Q: The target is a C-type lysozyme inhibitor domain-containing protein: MARLVAFIAVLLTLTSYTAFADTHYKCVLTHSIQRPDGDDSAEVLNKDARVTDAGNTFTVSPDGMKTITSPELTDIIGQNNQPMKAGTANHLMYIHVQNSFVIANETEGYIYADCVKIDTK

The starting antibody Fv, numbered sequentially along each chain, is: VH: QVQLVQSGAEVRKPGASTKVSCKASGYTFTRFPMHWVRQAPGQGLEWMGIIEVDNGDTTYAQKLQGRVTMTRDTSTSTVYMELSSLRSEDTAVYYCARLFKLPNGLFDFLGYWGQGTLVTVSS VL: QSVLTQPSSVSGTPGQRVTISCSGSSSIIVVNSVNWYQQLPGTAPKLLIYGDIFQYSGVPDRFSGSKSGTSASLAISGLQSEDEADYYCAADDSNGEWEVFGGGTKLTVL

A model of the two together, with the target as the first chain:
């Protein structure tokens, strides 16, 4: 339980002190719908949405009050040889690709894009 | 509703040609490419080629190059697959299948399939 | 050119977990997405999994995909009699120009 984790955390702190800090972003959140008939829409929901990138997971805050955390992500390659970190839970894809974080299914998506690193004190 | 309705079953003699149609409805026809896939009786799926519906550009399976032609008619929302110099091993169910690209552009798949057209090549 | 290799058949009993493998060259499997299709007798194929791991809408949670190296897998947990079908992996060209199917696997539910 916590005792073994604490012992491992001390070892990781000594070996990984500079490599595992979270990165914080301010992003533009867009809600996108693509219907099978081609009737698409997109709407900017928040120009100051927050994302925390922990490397193997990310956490988004679409409205500043609640947060959504991705499952554990793995490396995959998509169209145009695009590398990404991706995972799935509850029939949703969770993707970190380039400077964007995506939570979507095949017809509806929440895209956190144009992300700018912000200062974390 | 997205629908792909194919032309009816055909019987052809060796050396003849067949032209199978696939009429699309329920979506903006020119926004999605169309694939053709065939399946010989008791056998697996074989990719035949793709047509880019907006401009008519095609890519064919190498084994069929020179015998297959895919075209489209945007005024009737219909794609066509023509296979010439038919042989008995061309007996198969022929499917059209619409490629669907996700909005993010990262993945695509064959999400919608026609009902299939049996083409029988026999003497 | 590259052939995706699947076992010709697999079997299981209701409630079991079964896997169907799909292997090929790295130029096909590693650099492209792998999609999985189910074909029930007398019907057109239906998409189950896309992008190696993602379940298409309406597909039960007991279907899952994975890929490691030059091998992809479809897993079916909690096997049911209605899962008896043919299953195809497909490598989807990352430039959008071609698709290649595996030979297919017949799943029998005993």
């Amino acid at each position: 339980m916590a005792r073994l984790v604490a012992f491992i955390a001390v070892l990781l702190t000594l070996t990984s002190y500079t490599a595992f800090a979270d990165t914080h972003y301010k992003c533009v959140l867009t809600h996108s719908i693509q219907r099978p008939d081609g009737d698409d829409s997109a709407e900017v929901l928040n120009k100051d949405a927050r994302v925390t990138d922990a490397g193997n997971t990310f956490t988004v805050s679409p409205d500043g009050m609640k947060t959504i955390t991705s499952p554990e992500l793995t490396d995959i390659i998509g169209q145009n040889n695009q590398p990404m970190k991706a995972g799935t839970a509850n029939h949703l894809m969770y993707i970190h690709v380039q400077n964007s974080f995506v939570i979507a299914n095949e017809t509806e998506g929440y895209i956190y894009a144009d992300c700018v690193k912000i200062d974390t004190k | 509703q997205v629908q792909l309705v194919q032309s009816g079953a055909e019987v052809r003699k060796p050396g003849a040609s067949t032209k199978v149609s696939c009429k699309a409805s329920g979506y903006t026809f020119t926004r999605f490419p169309m694939h053709w896939v065939r399946q010989a009786p008791g056998q697996g799926l074989e990719w035949m080629g793709i047509i880019e519906v907006d401009n008519g550009d095609t890519t064919y399976a190498q084994k069929l190059q020179g015998r297959v032609t895919m075209t489209r008619d945007t005024s009737t929302s219909t794609v066509y697959m023509e296979l010439s110099s038919l042989r008995s091993e061309d007996t198969a169910v022929y499917y059209c299948a619409r490629l669907f690209k996700l909005p993010n552009g990262l993945f695509d798949f064959l999400g919608y399939w026609g009902q299939g057209t049996l083409v029988t090549v026999s003497s | 050119q590259s052939v995706l290799t699947q076992p010709s058949s697999v079997s299981g009993t209701p409630g079991q977990r079964v896997t169907i493998s799909c292997s090929g060259s790295s130029s096909i499997i590693v650099v492209n997405s792998v999609n999985w299709y189910q074909q029930l007798p007398g019907t057109a194929p239906k998409l189950l999994i896309y992008g190696d791991i993602f379940q298409y809408s309406g597909v039960p949670d007991r279907f899952s995909g994975s890929k490691s190296g030059t091998s992809a897998s479809l897993a079916i947990s909690g096997l049911q009699s209605e899962d008896e079908a043919d299953y195809y992996c497909a490598a989807d060209d990352s430039n959008g120009e071609w698709e290649v199917f595996g030979g297919g696997t017949k799943l029998t539910v005993l």

A: Every structure and binding outcome here is computed rather than measured.

Q: Heavy Tyr27 rests on target Asp37, heavy Tyr112 grazes target Pro36, and light Ser94 hydrogen-bonds to target Asn80 and Asn81. What do heavy Y27N, heavy Y112W and light S94T do?

A: Predicted binding is about the same, so the starting design remains the incumbent. The tryptophan packs against target Pro36, but the asparagine only brushes that loop and the threonine makes no lasting contact. Gains and losses may cancel.

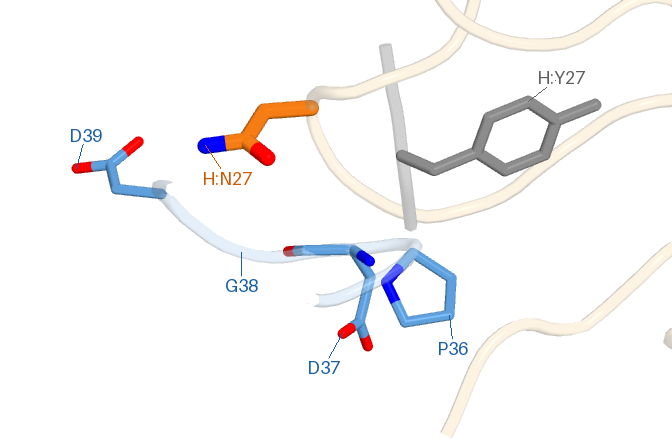
Heavy Y27N beside target Pro36 to Asp39, with the old side chain gray, the new one orange and target residues blue. Only one of the repeated predictions is pictured each time, with dashes for its possible hydrogen bonds; the text follows the consensus of the predictions, so the two can differ.

Q: What about heavy L102T with light S33T? The leucine contacts target Met93 and Glu106, while the serine skims target Ile77 and Gly78.

A: The predicted effect is neutral, and neither edit is kept. Both threonines retain their predecessors' partners, while heavy Pro103 trades target Gln34 for Glu106, Thr107 and Glu108.

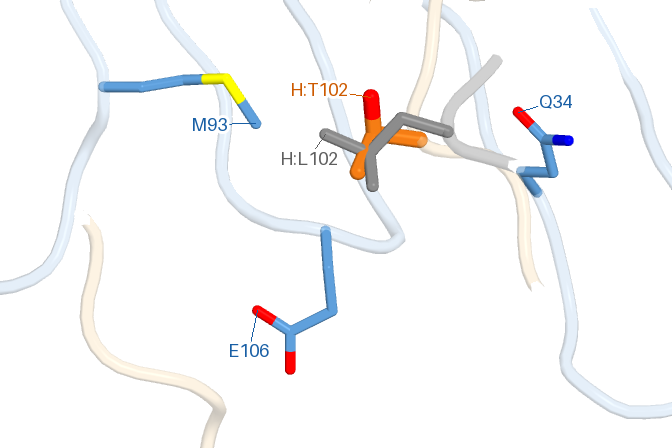
Heavy L102T with target Gln34, Met93 and Glu106.

Q: Heavy Phe100 lies against target Glu106, heavy Asp108 against target Gln79, and light Ile53 against target Ala86 and Gly87. How do heavy F100W, heavy D108P and light I53M fare?

A: Predicted affinity is higher, and this design becomes the incumbent. The tryptophan spans target Gln34, Arg35, Pro36, Glu106 and Thr107, and hydrogen-bonds to the Glu106 backbone. The methionine adds target Thr88, while the proline hardly reaches Gln79. A larger ring bridging two loops plausibly helps, though no edit is isolated.

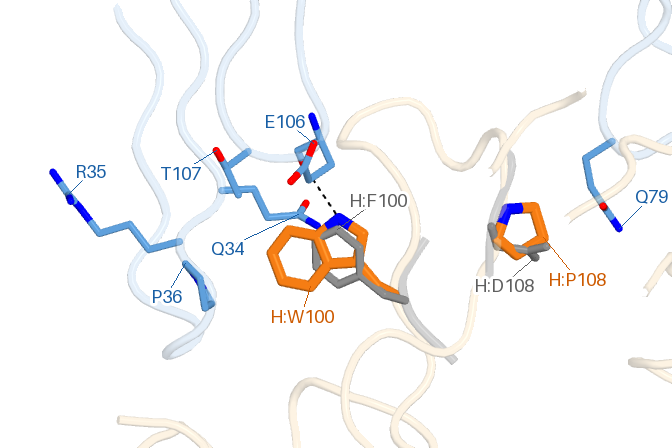
Heavy F100W and D108P with target Gln34 to Pro36, Gln79, Glu106 and Thr107.

Q: Heavy Arg31 forms a salt bridge with target Asp40. What if heavy R31S accompanies light M53I, reverting the methionine that reaches target Thr88?

A: The design comes out behind in the prediction. Serine has no steady partner, and isoleucine gives up Thr88. Losing either the charge pair or that packing could be responsible.

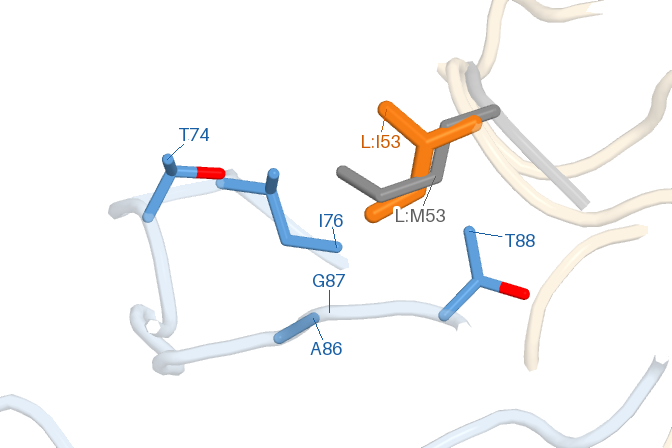
Light M53I near target Ala86, Gly87 and Thr88.

Q: Heavy Arg98 hydrogen-bonds to the backbone of target Pro36, light Phe54 covers target Thr88 and Met93, and light Tyr56 meets target Glu106. What follows from heavy R98Y with light F54W and Y56K?

A: Predicted binding is weaker. The tryptophan covers more of the target's strands and the lysine pairs with Glu106, but heavy Tyr98 finds no partner, and heavy Tyr27 and Thr28 lose contacts with target Asp37. Loosening that loop may outweigh the gains.

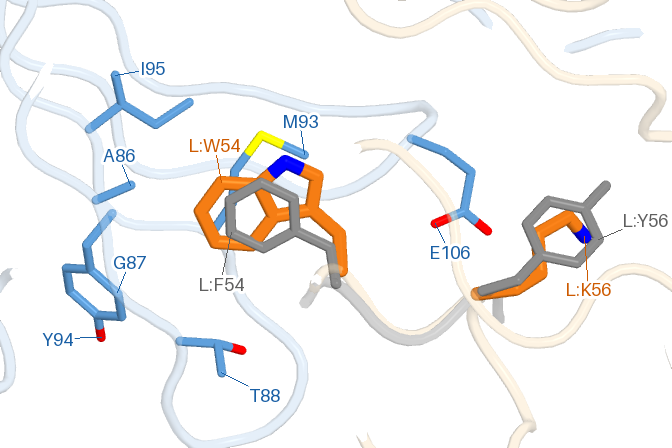
Light F54W and Y56K with target Thr88, Met93, Ile95 and Glu106.

Q: And heavy Y27K with light Y56S and D92T? The tyrosines touch target Asp37 and Glu106 respectively, and the aspartate has no stable contact.

A: The calculation disfavors them. The lysine forms a salt bridge with target Asp39, the serine hydrogen-bonds to Glu106, and the threonine stays unengaged. These polar links may not repay the lost aromatic packing and heavy Thr28's broken bonds to target Asp37.

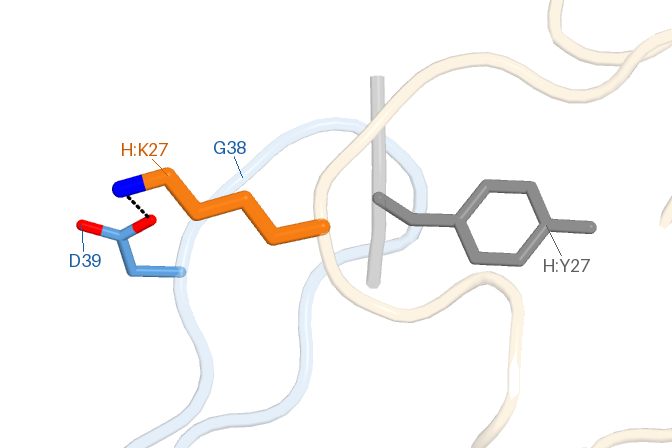
Heavy Y27K near target Gly38 and Asp39, with the old binder laid onto the new pose.

Q: Heavy Phe32 sits on target Gly38. Heavy Leu102 and light Tyr50 both contact target Met93 and Glu106, the tyrosine also bonding to the Glu106 backbone. How about heavy F32A, heavy L102Y and light Y50W?

A: The predicted effect is negative. The new tyrosine hydrogen-bonds to target Ser32 and Gly109, but the alanine loses contact, and the new tryptophan packs without the backbone bond. Heavy Trp100 loses its own bond to Glu106, suggesting that the added bulk disturbs neighbors.

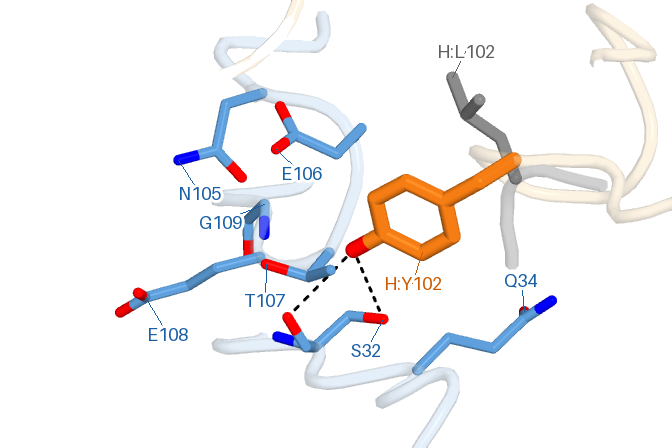
Heavy L102Y with target Ser32, Gln34 and Asn105 to Gly109.

Q: Consider heavy F109L with light Y50V and Q55G. The phenylalanine, like the tyrosine, presses on target Glu106, and the glutamine hydrogen-bonds to target His91.

A: Predicted affinity is far lower. None of the replacements holds a contact, and light Tyr56 also leaves Glu106. The smaller residues probably cannot reach across the interface.

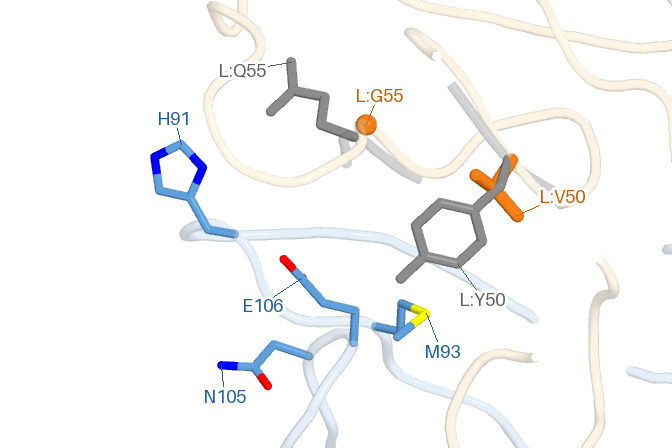
Light Y50V and Q55G with target His91, Met93, Asn105 and Glu106.

Q: Heavy Phe32, Arg98 and Trp100 all engage the target loop from Gln34 to Gly38. What happens with heavy F32M, R98E and W100Q?

A: This design falls far behind in the prediction. All three positions lose steady contact. Removing the bridging ring likely hurts, and glutamate cannot donate the hydrogen bond that arginine does.

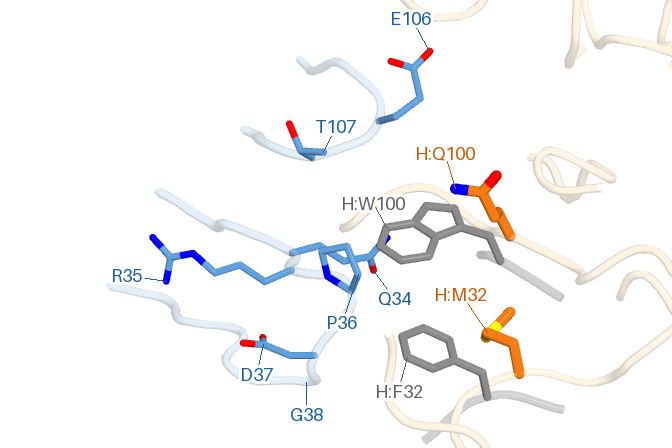
Heavy W100Q and F32M with target Gln34 to Gly38, Glu106 and Thr107.

Q: Suppose heavy L102T and light S33T return, now on the incumbent carrying heavy Trp100. The leucine still touches target Met93 and Glu106, and the serine grazes target Ile77.

A: This time the calculation favors the pair, which joins the incumbent. The threonines keep those contacts, while heavy Pro103 gains target Ala104, Glu106 and Thr107. A shorter neighbor may let the proline settle closer. Since the same pair is neutral in the starting design, its value seems to depend on the surrounding edits.

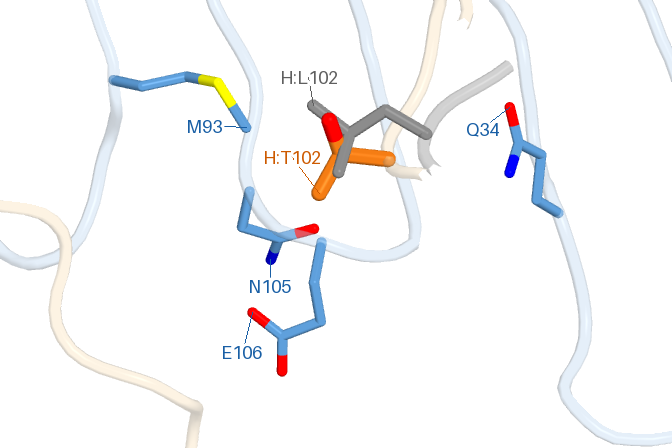
Heavy L102T with target Gln34, Met93, Asn105 and Glu106.

Q: Heavy Phe107 nestles among target Ile76, Met84, Met93 and Ile95, heavy Phe32 touches target Gly38, and light Ser57 bonds to target Glu106 through backbone and side chain. What of heavy F32G, heavy F107V and light S57Y?

A: Predicted binding is much weaker. Glycine loses contact, valine only brushes Met84 and Ile95, and tyrosine keeps just the backbone bond. Valine is probably too small for this hydrophobic patch, though each loss could contribute.

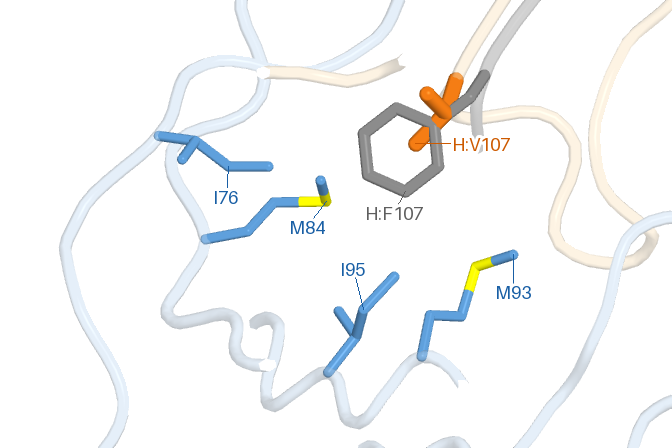
Heavy F107V with target Ile76, Met84, Met93 and Ile95.

Q: At that same patch and at target Glu106, how do heavy F107Y and light S57Q compare with the incumbent?

A: The predicted effect is strongly negative. Tyrosine keeps target Met93 and Ile95 but loses Ile76 and Met84, and glutamine bonds only through its backbone. A hydroxyl may suit the nonpolar patch poorly, and the missing serine bond may also matter.

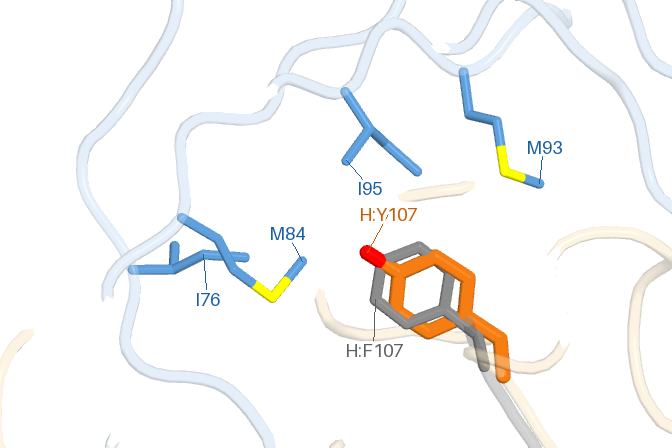
Heavy F107Y with target Ile76, Met84, Met93 and Ile95.

Q: What about heavy F107M on that patch, plus light N95G, where the asparagine skims target Gln79?

A: Predicted affinity is lower. Glycine still skims Gln79, but methionine touches the patch only lightly, and light Phe54 loses target Ile95. A flexible hydrophobic chain apparently does not replace the flat ring.

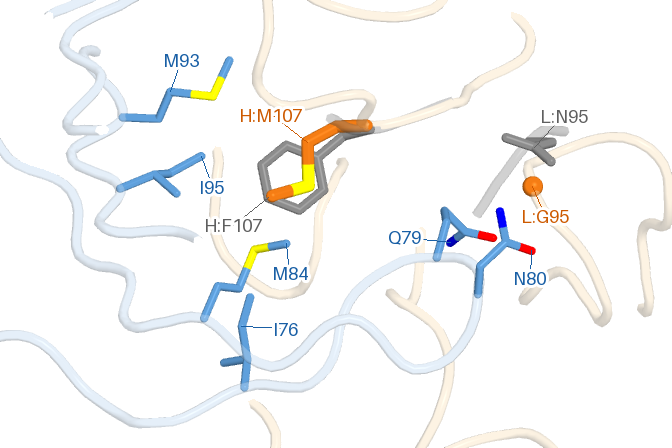
Heavy F107M and light N95G with target Ile76, Gln79, Met84, Met93 and Ile95.

Q: Heavy Gly26 grazes target Asp37, while heavy Arg98 and Tyr112 both contact target Pro36. What comes of heavy G26A, R98G and Y112H?

A: The design is disfavored by the calculation. Histidine stays against Pro36 and alanine brushes it, but the arginine's hydrogen bond disappears, along with heavy Thr28's bonds to Asp37. Every design replacing heavy Arg98 fares worse, hinting that it helps position this target loop.

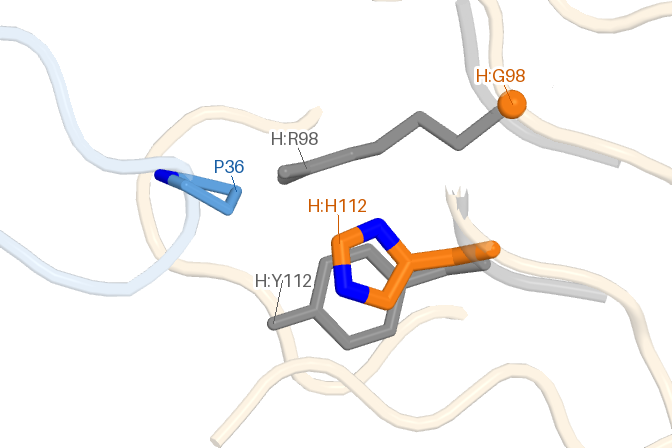
Heavy Y112H and R98G beside target Pro36.

Q: Light Val30 and Val31 make only glancing contact around target Ile77, and light Asp92 has no steady partner. What do light V30G, V31S and D92K bring?

A: They come out ahead in the prediction and enter the incumbent. The serine makes backbone-to-backbone hydrogen bonds with target Asn80 and Asn81, and both the lysine and light Asn32 bond to Asn80. The glycine scarcely touches the target, but shedding two branched side chains may let this light-chain loop approach.

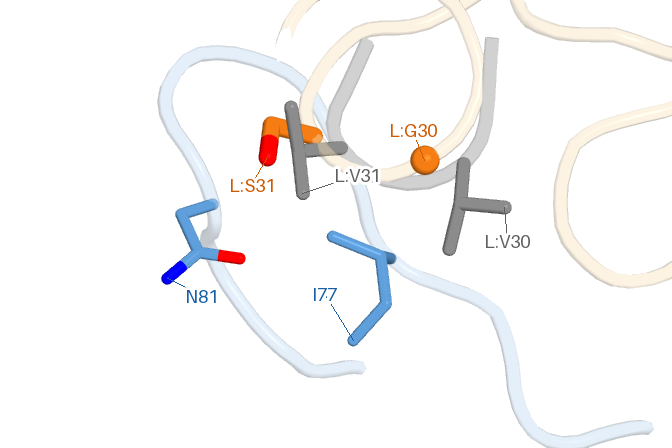
Light V31S and V30G near target Ile77 and Asn81.

Q: Heavy Leu106 lies on target Ile95 and Val102, and light Gly30 brushes target Ile77 and Asn81. How do heavy L106F and light G30Y perform?

A: Predicted binding weakens. The phenylalanine contacts target Met84 and Val97 instead, the tyrosine merely grazes Ile77, and light Ser31 and Asn32 lose their bonds to target Asn80. Extra bulk may displace the light-chain loop.

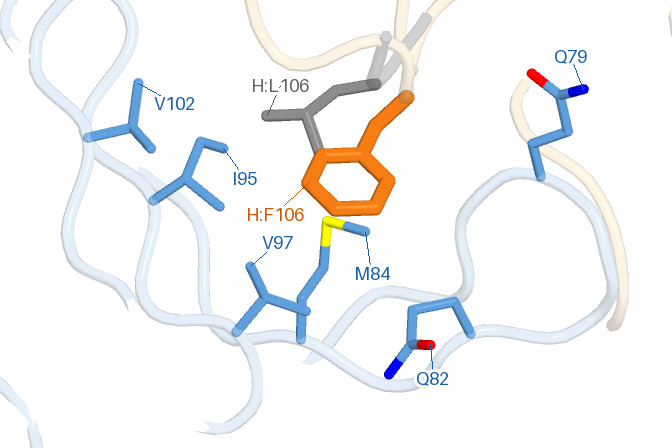
Heavy L106F with target Met84, Ile95, Val97 and Val102.

Q: Which design is best overall?

A: It carries heavy F100W, L102T and D108P with light V30G, V31S, S33T, I53M and D92K. Its predicted binding is far stronger than the starting design's, and its interface is modelled with confidence: VH: QVQLVQSGAEVRKPGASTKVSCKASGYTFTRFPMHWVRQAPGQGLEWMGIIEVDNGDTTYAQKLQGRVTMTRDTSTSTVYMELSSLRSEDTAVYYCARLWKTPNGLFPFLGYWGQGTLVTVSS VL: QSVLTQPSSVSGTPGQRVTISCSGSSSIIGSNTVNWYQQLPGTAPKLLIYGDMFQYSGVPDRFSGSKSGTSASLAISGLQSEDEADYYCAAKDSNGEWEVFGGGTKLTVL

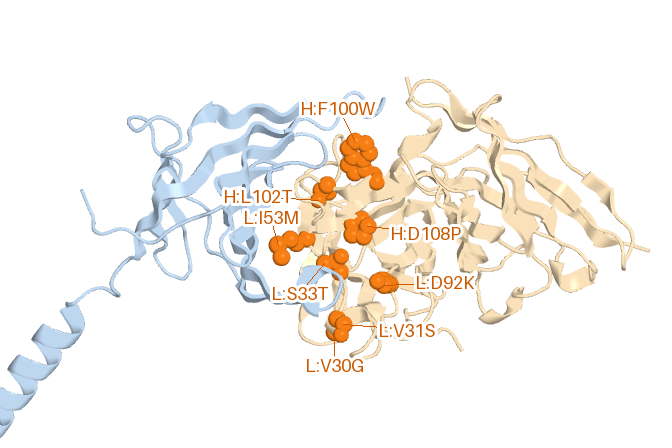
The final complex, with the target pale blue, the binder pale orange and side chains that differ from the start as orange spheres.

Q: What does this target want from a binder?

A: The predictions favor tryptophan at heavy 100, bridging the target's Pro36 and Glu106 loops, with compact threonine at heavy 102. They favor phenylalanine at heavy 107 against target Met84, Met93 and Ile95. Heavy Arg31 and Arg98 supply a salt bridge and a hydrogen bond along the target's Pro36 to Asp40 loop, while light Tyr50, Tyr56 and Ser57 surround target Glu106 with rings and hydroxyls. Near target Asn80, small residues at light 30 and 31 and lysine at light 92 are preferred.

Because the edits come in groups, individual roles remain inferences. The predictions argue against shrinking the central aromatics, adding bulk at heavy 102 or light 30, and trading established backbone hydrogen bonds for new side-chain contacts.